Scientist: What stands out on this target is a phenylalanine sitting between two histidines on a helix, a greasy ring in polar company. The target is an HTH araC/xylS-type domain-containing protein from Bacilli, and the binder is an antibody Fv, a VH paired with a VL. Residues are numbered straight along each chain as shown.

Target: MNENDTKRLVNKTEDYIEQHLADPITLAELAANVHLSPFHFHRIFTQYSDETLKAFVTRFKLERAAIYFGISNGQVTD

Starting design: VH: QVQLQQSGAELVRPGTSVKVSCKASGYTFTDYTMQWIKQRPGQGLEWIGVIFLEFDAADYNANFKGKATLTADKSSSIVYMQLSSLTSDDSAVYFCARGSLLDPTYLAYWGQGTTLTVSS VL: DVVMTQTPLSLPVSLGDQASISCSSSQSLVSSKGDNLLHWYLQKPGQSPKLLIYKASNRASGVPDRFSGSGSGTYFTLKISRVEAEDLGVYFCSQGAFDQDTFGGGTKLEIK

Backbone model:
């Protein structure tokens, strides 16, 4: 998988996580979102990131929740 | 010290099913994957599939879909592989091997193997 | 459908010889990080496989420096500078770059 395809996969994964911040997220869901098997998705992800998929998802959710909490006093619709 | 202890040898009849176990110790069970590899006598290695223990997800080689099923008991740190509709082609040594979540492309720790003989 | 081809299938040697085993793949094994996702295992008689070399050239823990790996893309080589009795067995290459692992057919290193 080349860098452009990996970046595209990661962008779709981030979008999916952002749409599901309040929900548990499974590996199967992330893989299905990009039309890959769980193993293939996971291997591609590890070529992008130096942290585990779980750590990445957790950190991304917390960072986005902090943004929404910081904005919640001003009402944000997304 | 990482240890993968597999269940003992099995002698079974064609058309039956068998369940092979792999008990893990010396590490946090859910922080890794478990993979299974088949080796027929005098032949090479064939990847069967993987189970992701943290995510409860499994993936299989197309040749083993419908043949192999991977499950786990997290409380006992055991992974199971069930092989169904057994034939003589299923006679082999089966290995479990631990995979990394950070570097999932090679297998540094292997079980001792379980010999399965499907007798006619 | 990644095909891994090892040569030779059998490699008879005398102790102290140099040995060279080749592995080729039908597709490039270079990852987006630039790693070559090609690995080498040794299986001694009656034992499970043991990781020798990961990512083409990195020796696994406890592997003697007489083992070296090289190559990139689609062609890879494992070399043993001075074969010892404990090195005898079957060597397998493997790829971990795609949706499943595939292994080479093996090379039996044996005494002449």
């Amino acid at each position: 998988m080349n860098e452009n395809d990996t970046k595209r996969l990661v962008n779709k994964t981030e979008d999916y996580i952002e749409q599901h911040l309040a929900d548990p997220i499974t590996l199967a869901e992330l893989a299905a979102n990009v039309h890959l098997s769980p193993f293939h998705f996971h291997r591609i992800f590890t070529q992008y990131s130096d942290e585990t998929l779980k750590a990445f998802v957790t950190r991304f959710k917390l960072e986005r929740a902090a943004i929404y909490f910081g904005i919640s006093n001003g009402q944000v619709t997304d | 010290q990482v240890q993968l202890q597999q269940s003992g040898a099995e002698l079974v009849r064609p058309g039956t099913s068998v369940k092979v176990s792999c008990k893990a110790s010396g590490y946090t069970f859910t922080d890794y994957t478990m993979q299974w590899i088949k080796q027929r006598p005098g032949q090479g290695l064939e990847w069967i599939g993987v189970i992701f223990l943290e995510f409860d997800a499994a993936d299989y080689n197309a040749n083993f879909k419908g043949k192999a099923t991977l499950t786990a008991d997290k409380s006992s740190s055991i992974v199971y592989m069930q092989l169904s509709s057994l034939t003589s082609d299923d006679s082999a040594v089966y290995f479990c091997a631990r995979g990394s979540l950070l570097d999932p492309t090679y297998l540094a720790y292997w079980g001792q193997g379980t010999t399965l003989t499907v007798s006619s | 459908d990644v095909v891994m081809t090892q040569t030779p299938l059998s490699l008879p040697v005398s102790l102290g010889d140099q040995a060279s085993i080749s592995c080729s793949s039908s597709q490039s094994l270079v990852s987006s990080k630039g790693d070559n996702l090609l690995h080498w295992y040794l299986q001694k008689p009656g034992q499970s496989p043991k990781l020798l070399i990961y990512k083409a050239s990195n020796r696994a823990s406890g592997v003697p420096d007489r083992f070296s790996g090289s190559g990139s893309g689609t062609y890879f080589t494992l070399k043993i500078s001075r074969v010892e009795a404990e090195d005898l067995g079957v060597y397998f290459c493997s790829q971990g770059a795609f949706d499943q692992d595939t292994f080479g057919g093996g090379t039996k290193l044996e005494i002449k």

Colleague: That phenylalanine is the target's Phe39, and much of the talk is about what surrounds it. Bear in mind that the structures and the outcomes are both computed by a structure prediction model, not measured, so real binding may look different.

Scientist: Start with CDR-L1, then. What does VL Lys33Phe do?

Colleague: Predicted binding is unchanged, so the best design so far stays as it is. The lysine bonds to the backbone of the target's Thr46, packs against Gln47 and forms a salt bridge with Asp50. The phenylalanine gives up that charge pairing and lies against Glu3, Thr6, Gln47 and Tyr48 instead. Presumably the new packing offsets the lost charge.

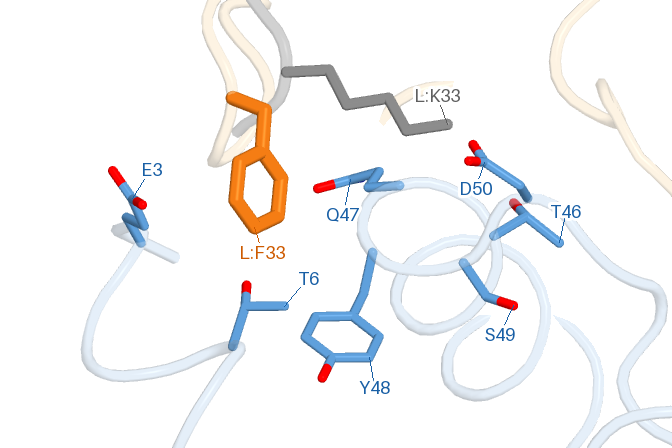
Close-up of VL Lys33Phe, with the old side chain in gray, the new one in orange and target residues including Glu3, Thr6, Gln47 and Asp50 in blue. The close-ups each come from a single predicted structure, whose polar contacts are dashed; a bond that most other predictions lack is treated as absent in the text.

Scientist: The next trial makes four mutations to the same starting point: VH Asp59Glu in CDR-H2, VH Leu102Phe in CDR-H3, VL Ser32Arg in CDR-L1 and VL Phe98Met in CDR-L3. How does it fare?

Colleague: The combination is predicted to be very damaging, and it is dropped. Before the change, VH Asp59 bonds to the target's Ser37 and to the backbone of Phe39, VH Leu102 packs on Glu51 and Thr52, VL Ser32 touches Glu3, and VL Phe98 bonds to Arg43 through its own backbone. Afterwards the model can't place the antibody reliably, so there are no new contacts to read and no single mutation to blame.

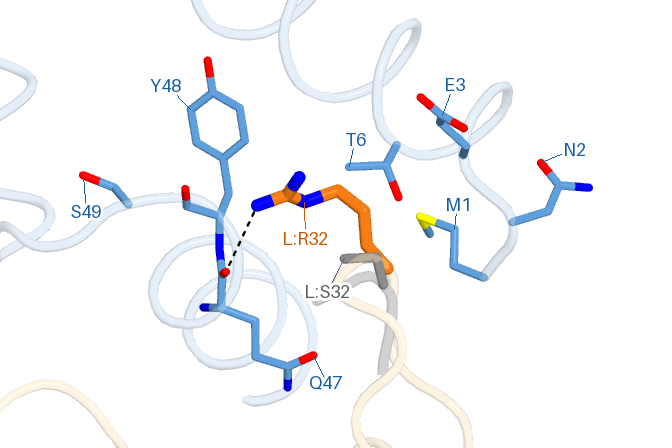
Close-up of VL Ser32Arg, with target residues including Met1, Asn2, Glu3 and Thr6.

Scientist: And two mutations within CDR-H2, VH Phe52Asn with VH Asp59Phe?

Colleague: That pair scores far below the best design so far, which stands. VH Phe52 normally packs on the target's Leu27, Pro38, Phe39 and His42, while VH Asp59 bonds to Ser37 and the Phe39 backbone. The pair puts a polar side chain in the greasy spot and a greasy one in the polar spot, which may be why the model finds no dependable placement. Which swap matters more is unknown.

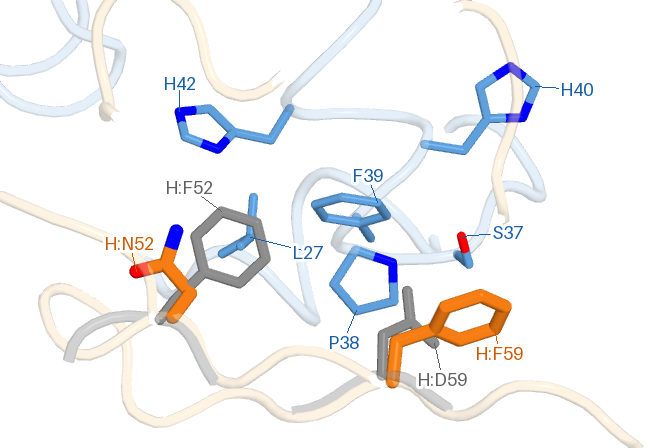
Close-up of VH Asp59Phe and VH Phe52Asn, with target residues including Leu27, Ser37, Pro38, Phe39 and His42.

Scientist: Now a trial with VH Phe55Ser in CDR-H2 and VL Asp99Gln in CDR-L3.

Colleague: Together they are predicted to be tolerated, with no real change, and neither is carried forward. VH Phe55 packs on the target's Leu27, Leu53 and Lys54; the small serine has no lasting contact there. VL Gln99 still rests on His40, as the aspartate does. The contacts don't show why losing the phenylalanine costs so little.

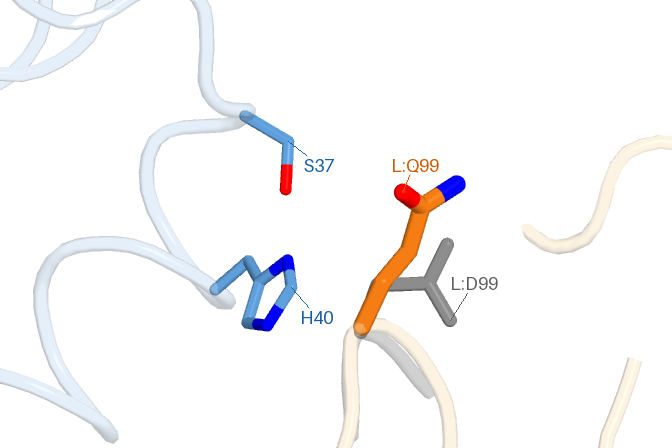
Close-up of VL Asp99Gln, with the target's Ser37 and His40.

Scientist: Same CDR-H2 position, but larger: VH Phe55Trp, on its own?

Colleague: It is predicted to bind much more tightly, and it becomes the best design so far. The tryptophan keeps the packing on the target's Leu27, Leu53 and Lys54 and adds Thr26. Since this is the only mutation, the gain belongs to it, and a likely reason is the bigger aromatic surface laid over a largely greasy patch.

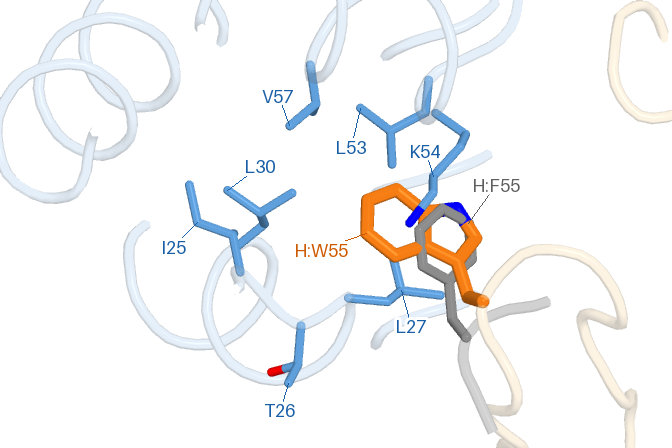
Close-up of VH Phe55Trp, with target residues including Thr26, Leu27, Leu53 and Lys54.

Scientist: With VH Trp55 in place, what about VH Pro104Glu in CDR-H3 plus VL Ala97Met in CDR-L3?

Colleague: Predicted binding is improved, and both mutations are kept. VH Pro104 packs on the target's His42, Arg43 and Thr46. VH Glu104 packs on Phe39, His42 and Arg43 and bonds to His42, while its backbone keeps the bond to Arg43. An acid beside a positively charged arginine is a sensible match, though VL Met97 only grazes Met1, His40 and Arg43 and its share can't be separated.

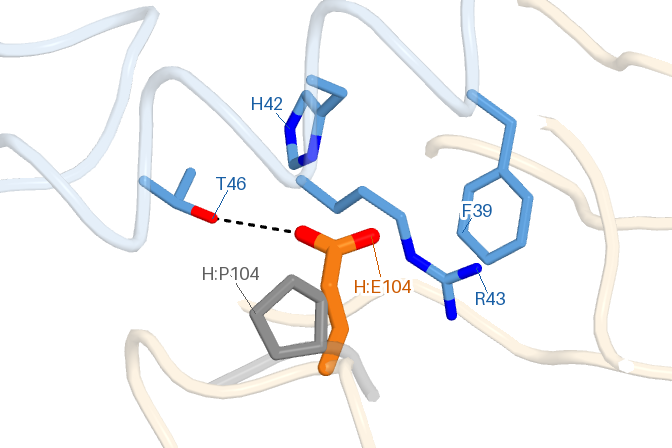
Close-up of VH Pro104Glu, with the target's Phe39, His42, Arg43 and Thr46.

Scientist: Next come four at once: VH Asp31Asn in CDR-H1, VH Phe52Tyr and VH Asp59Asn in CDR-H2, and VL Gly96Ser in CDR-L3.

Colleague: The set is predicted to be very harmful, so the best design so far holds. Oddly, most contacts survive. VH Tyr52 still packs on the target's Leu27, Phe39 and His42 but leaves Pro38. VH Asn59 keeps its packing and its bond to the Phe39 backbone, and VL Ser96 keeps its own backbone bond to Arg43. VH Asn31 loses a slight touch on Thr52, and VH Glu54 loses a bond to that same residue. Those small losses don't account for so large a drop.

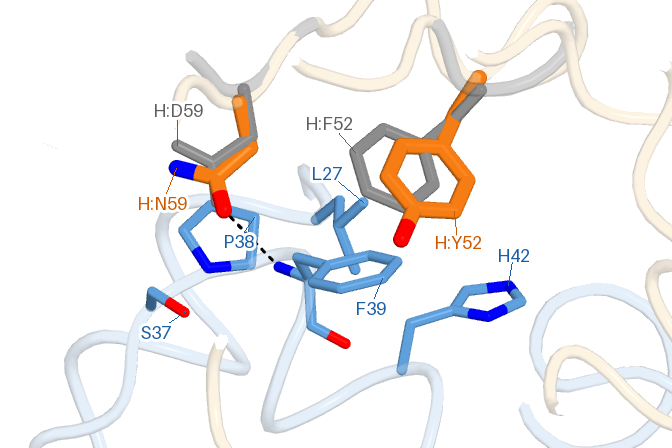
Close-up of VH Phe52Tyr and VH Asp59Asn, with target residues including Leu27, Pro38, Phe39 and His42.

Scientist: Then two in CDR-H3: VH Leu102Trp and VH Glu104Lys?

Colleague: They score far below the best design so far and are discarded. VH Trp102 packs on the same target residues as the leucine, Asp50, Glu51 and Thr52. VH Lys104 still packs on His42 and Arg43, but the contact with Phe39 and the bond to His42 are gone. Placing a positive lysine against a positive arginine probably hurts, though the tryptophan may contribute too.

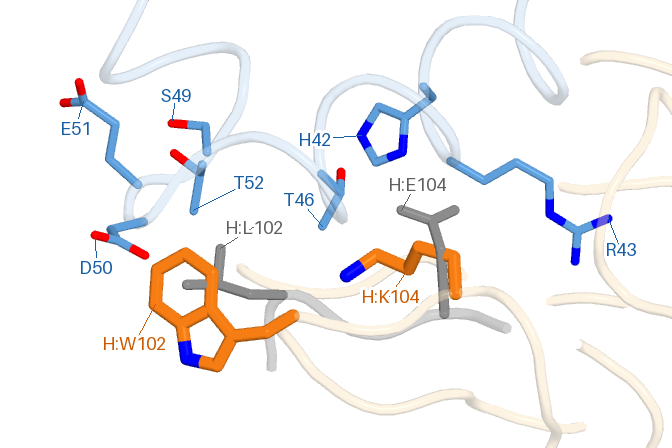
Close-up of VH Leu102Trp and VH Glu104Lys, with target residues including His42, Arg43, Asp50, Glu51 and Thr52.

Scientist: What about VH Asp31Gly in CDR-H1 with three in the light chain, VL Leu37Met in CDR-L1 and VL Phe98Leu and VL Asp99Pro in CDR-L3?

Colleague: This group is predicted to bind more weakly, and it isn't kept. Yet the light chain gains contacts: VL Met37 packs on the target's Gln47, VL Leu98 on His40, and VL Pro99 on Phe39 as well as His40. On the heavy side, VH Phe52 leaves Pro38, VH Trp55 leaves Leu30 and VH Glu54 loses its bond to Thr52. Perhaps those losses outweigh the gains, but the contacts don't settle it.

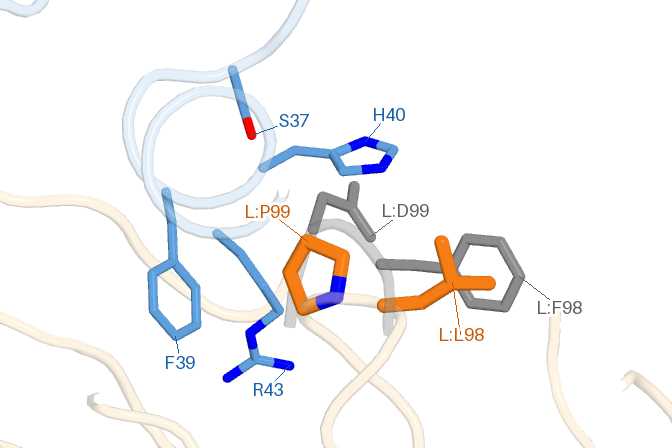
Close-up of VL Asp99Pro and VL Phe98Leu, with the target's Ser37, Phe39, His40 and Arg43.

Scientist: VH Asp59Glu appeared earlier in a group. What does it do alone?

Colleague: By itself it is predicted to be harmless, with binding essentially unchanged, and the aspartate stays. VH Glu59 still bonds to the backbone of the target's Phe39 and packs on Pro38, though it no longer packs on the Phe39 side. The shared acid group plausibly explains the tolerance. It also suggests that this mutation isn't the main fault in the earlier group.

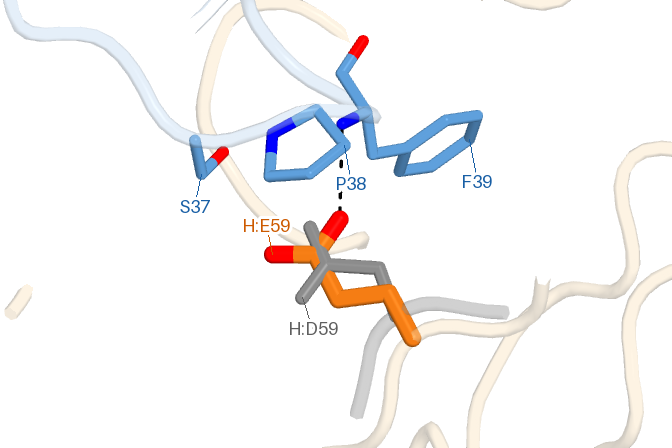
Close-up of VH Asp59Glu, with the target's Ser37, Pro38 and Phe39.

Scientist: Another group of four: VH Val50Ile and VH Glu54Ile in CDR-H2, VH Asp103Val in CDR-H3 and VL Lys55Ser in CDR-L2.

Colleague: Predicted binding is reduced, and the best design so far is retained. VH Ile50 packs on the target's Phe39 just as the valine does. VH Ile54 still lies on Lys54 but can't keep the glutamate's bond to Thr52. VH Asp103 and VL Lys55 only skim Gln47, and their replacements miss it. Trading an acid for a greasy side chain beside a lysine is a plausible cost, unproven in a group.

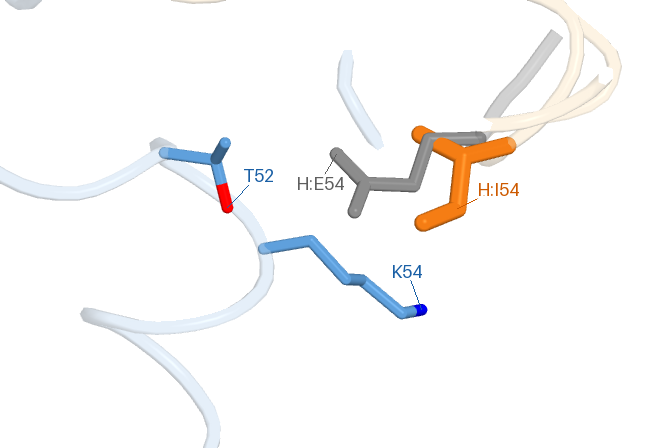
Close-up of VH Glu54Ile, with the target's Thr52 and Lys54.

Scientist: How about VH Asp59Ala in CDR-H2 with VL Phe98Trp in CDR-L3?

Colleague: The pair is predicted to be strongly damaging and goes no further. VH Ala59 loses the bond to the backbone of the target's Phe39 and the packing on Pro38, leaving only a faint touch on Phe39. VL Trp98 gains packing on His40 and keeps its backbone bond to Arg43. Losing the aspartate's polar group is the likelier cause, but the trial doesn't isolate it.

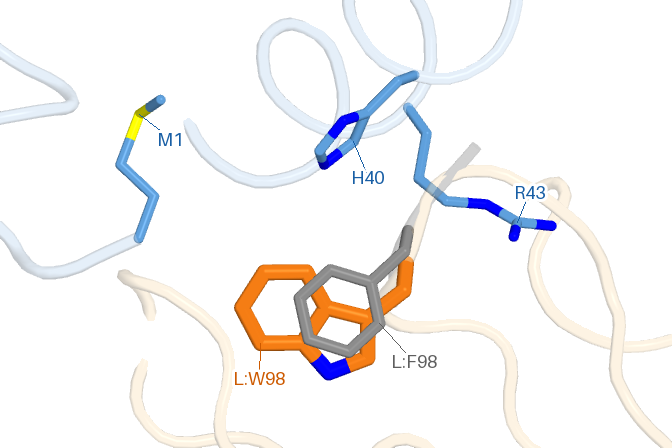
Close-up of VL Phe98Trp, with the target's Met1, His40 and Arg43.

Scientist: And a single mutation in CDR-L1, VL Ser31Asn?

Colleague: It makes no real difference to predicted binding, and the serine remains. In the best design so far, VL Ser31 only brushes the target's Met1 and Gln47, and VL Asn31 brushes Gln47 alone. One small polar residue replaces another at the edge, so little change is unsurprising.

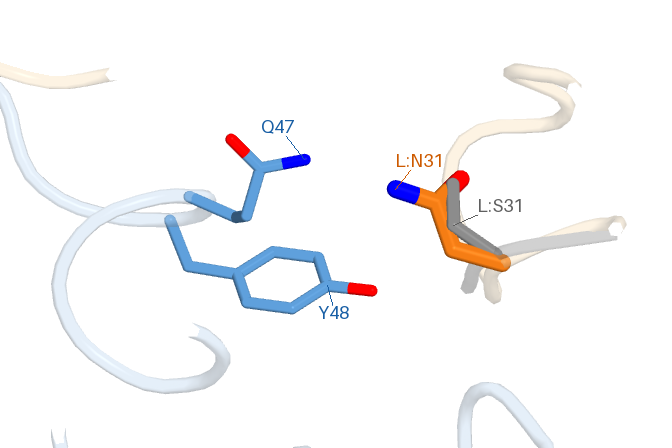
Close-up of VL Ser31Asn, with the target's Gln47 and Tyr48.

Scientist: Now four in the heavy chain: VH Glu54Asp in CDR-H2, and VH Gly99Ala, VH Leu101Lys and VH Glu104Thr in CDR-H3.

Colleague: This set scores above the best design so far and replaces it. VH Asp54 still packs on the target's Lys54 but drops the bond to Thr52. VH Lys101 packs on Thr52, where the leucine has no steady contact. VH Thr104 gives up His42, yet packs on Phe39 and bonds to Arg43 through both side chain and backbone. VH Ala99 touches nothing on the target. A small polar threonine evidently can serve beside the arginine, but the gain belongs to the set.

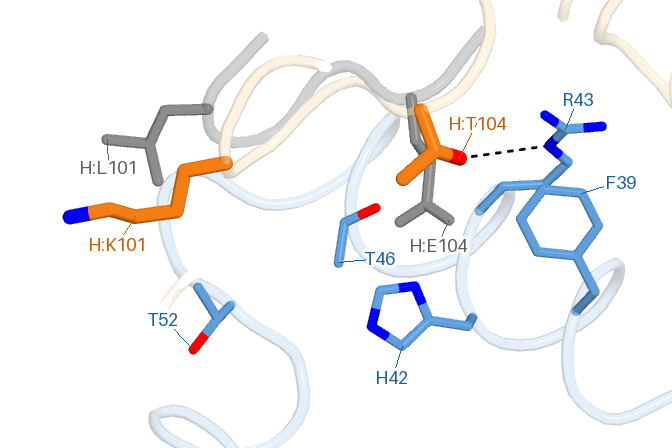
Close-up of VH Glu104Thr and VH Leu101Lys, with the target's Phe39, His42, Arg43, Thr46 and Thr52.

Scientist: On top of that, VH Phe52Met in CDR-H2 with VL Ser32Lys in CDR-L1?

Colleague: The pair is predicted to be harmful, and it is left out. VH Met52 packs on the same four target residues as the phenylalanine, Leu27, Pro38, Phe39 and His42. VL Lys32 stays on Asn2 and adds Tyr48, but loses the serine's bond to Thr6. That lost bond may matter, as may the missing aromatic ring at VH 52; the trial can't say which.

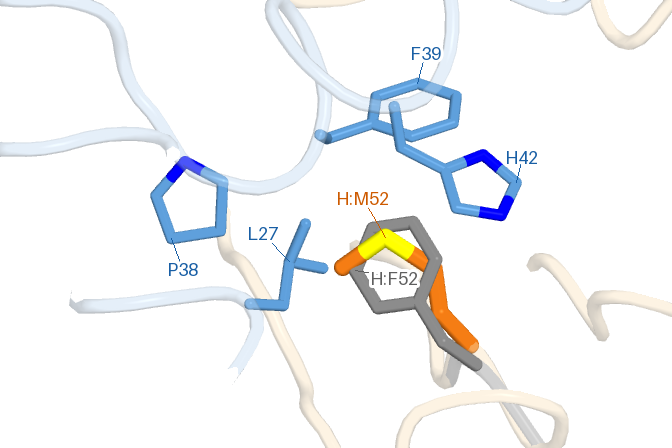
Close-up of VH Phe52Met, with the target's Leu27, Pro38, Phe39 and His42.

Scientist: Then VH Gln35Asn in CDR-H1, VH Phe52His in CDR-H2, VL Lys55Tyr in CDR-L2 and VL Gln100Val in CDR-L3?

Colleague: As a group they are predicted to bind more weakly, and the best design so far stays. VH His52 holds the target's Leu27, Phe39 and His42 but loses Pro38, perhaps because it is smaller and more polar. VH Asn35 and VL Val100 both lose a light touch on Arg43, VL Tyr55 merely grazes Gln47, and VH Thr104 comes off Phe39. The blame can't be divided among them.

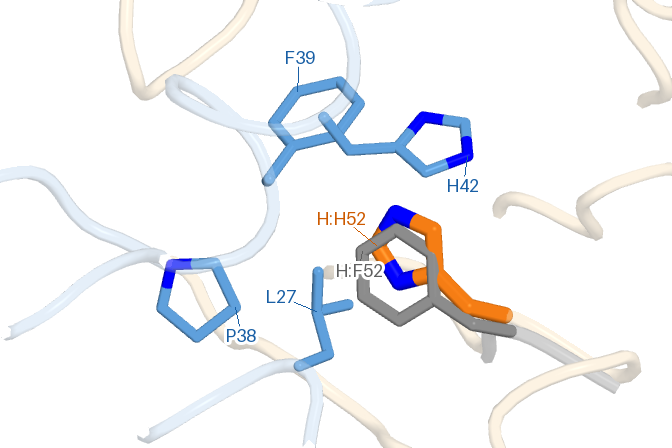
Close-up of VH Phe52His, with the target's Leu27, Pro38, Phe39 and His42.

Scientist: And VH Gln35Tyr in CDR-H1, alone?

Colleague: It is predicted to be damaging, so the glutamine stays. At first sight the tyrosine looks useful, since it packs on the target's Phe39 and bonds to Arg43, which the glutamine barely reaches. But VH Thr104 loses its packing on Phe39 and its side-chain bond to Arg43, and VH Leu102 loses its backbone bond to Thr46. The bulkier tyrosine probably disturbs its CDR-H3 neighbors.

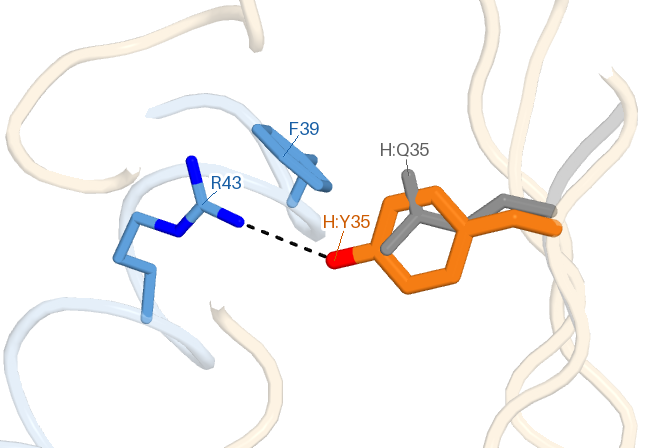
Close-up of VH Gln35Tyr, with the target's Phe39 and Arg43.

Scientist: So which design comes out on top, and what does it carry?

Colleague: The one with VH Glu54Asp, Phe55Trp, Gly99Ala, Leu101Lys and Pro104Thr, and VL Ala97Met. It is predicted to bind much more tightly than the starting design.

Final design: VH: QVQLQQSGAELVRPGTSVKVSCKASGYTFTDYTMQWIKQRPGQGLEWIGVIFLDWDAADYNANFKGKATLTADKSSSIVYMQLSSLTSDDSAVYFCARASKLDTTYLAYWGQGTTLTVSS VL: DVVMTQTPLSLPVSLGDQASISCSSSQSLVSSKGDNLLHWYLQKPGQSPKLLIYKASNRASGVPDRFSGSGSGTYFTLKISRVEAEDLGVYFCSQGMFDQDTFGGGTKLEIK

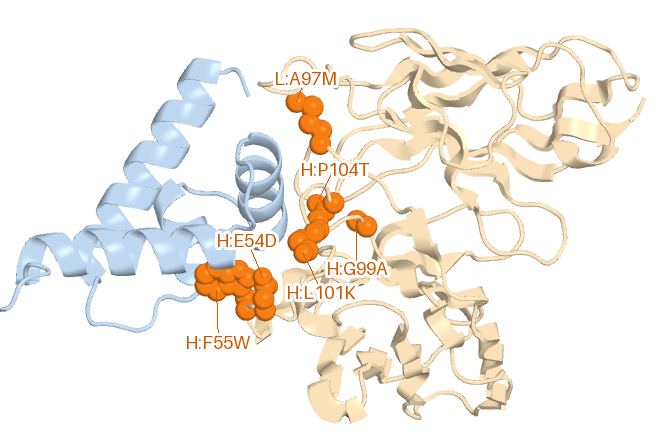
The whole final complex, with the target in pale blue, the binder in pale orange and the side chains that differ from the start as orange spheres.

Scientist: What does this target want from a binder, then?

Colleague: The predictions favor large, greasy aromatics from CDR-H2. Tryptophan at VH 55, over the target's Leu27, Leu53 and Lys54, is the clearest single gain. Phenylalanine at VH 52 is the safest choice against Leu27, Pro38, Phe39 and His42: asparagine, tyrosine, methionine and histidine all sit in losing combinations, though none is tested alone.

Scientist: And the polar positions?

Colleague: VH 59 favors an acid that bonds to the Phe39 backbone. Aspartate and glutamate score alike, while phenylalanine, asparagine and alanine appear only in groups that fare far worse. At VH 54, an acid beside the target's Lys54 looks preferable to isoleucine, again from grouped evidence. Near Arg43, VH 104 accepts glutamate or threonine in improved sets, and lysine is best avoided. VL Asp101 forms a salt bridge with that arginine in the final model, so it seems wise to keep, though no trial changes it.

Scientist: Where is there freedom, and where is caution due?

Colleague: VL 31 and VL 33 each tolerate the one replacement tried alone. Caution suits VH 102, where leucine outlasts phenylalanine and tryptophan, and VL 32, where serine outlasts arginine and lysine, although all four come in groups. VH 35 should stay glutamine, because tyrosine there gains contacts of its own and still lowers predicted binding. A new contact is worth having only if its neighbors keep theirs.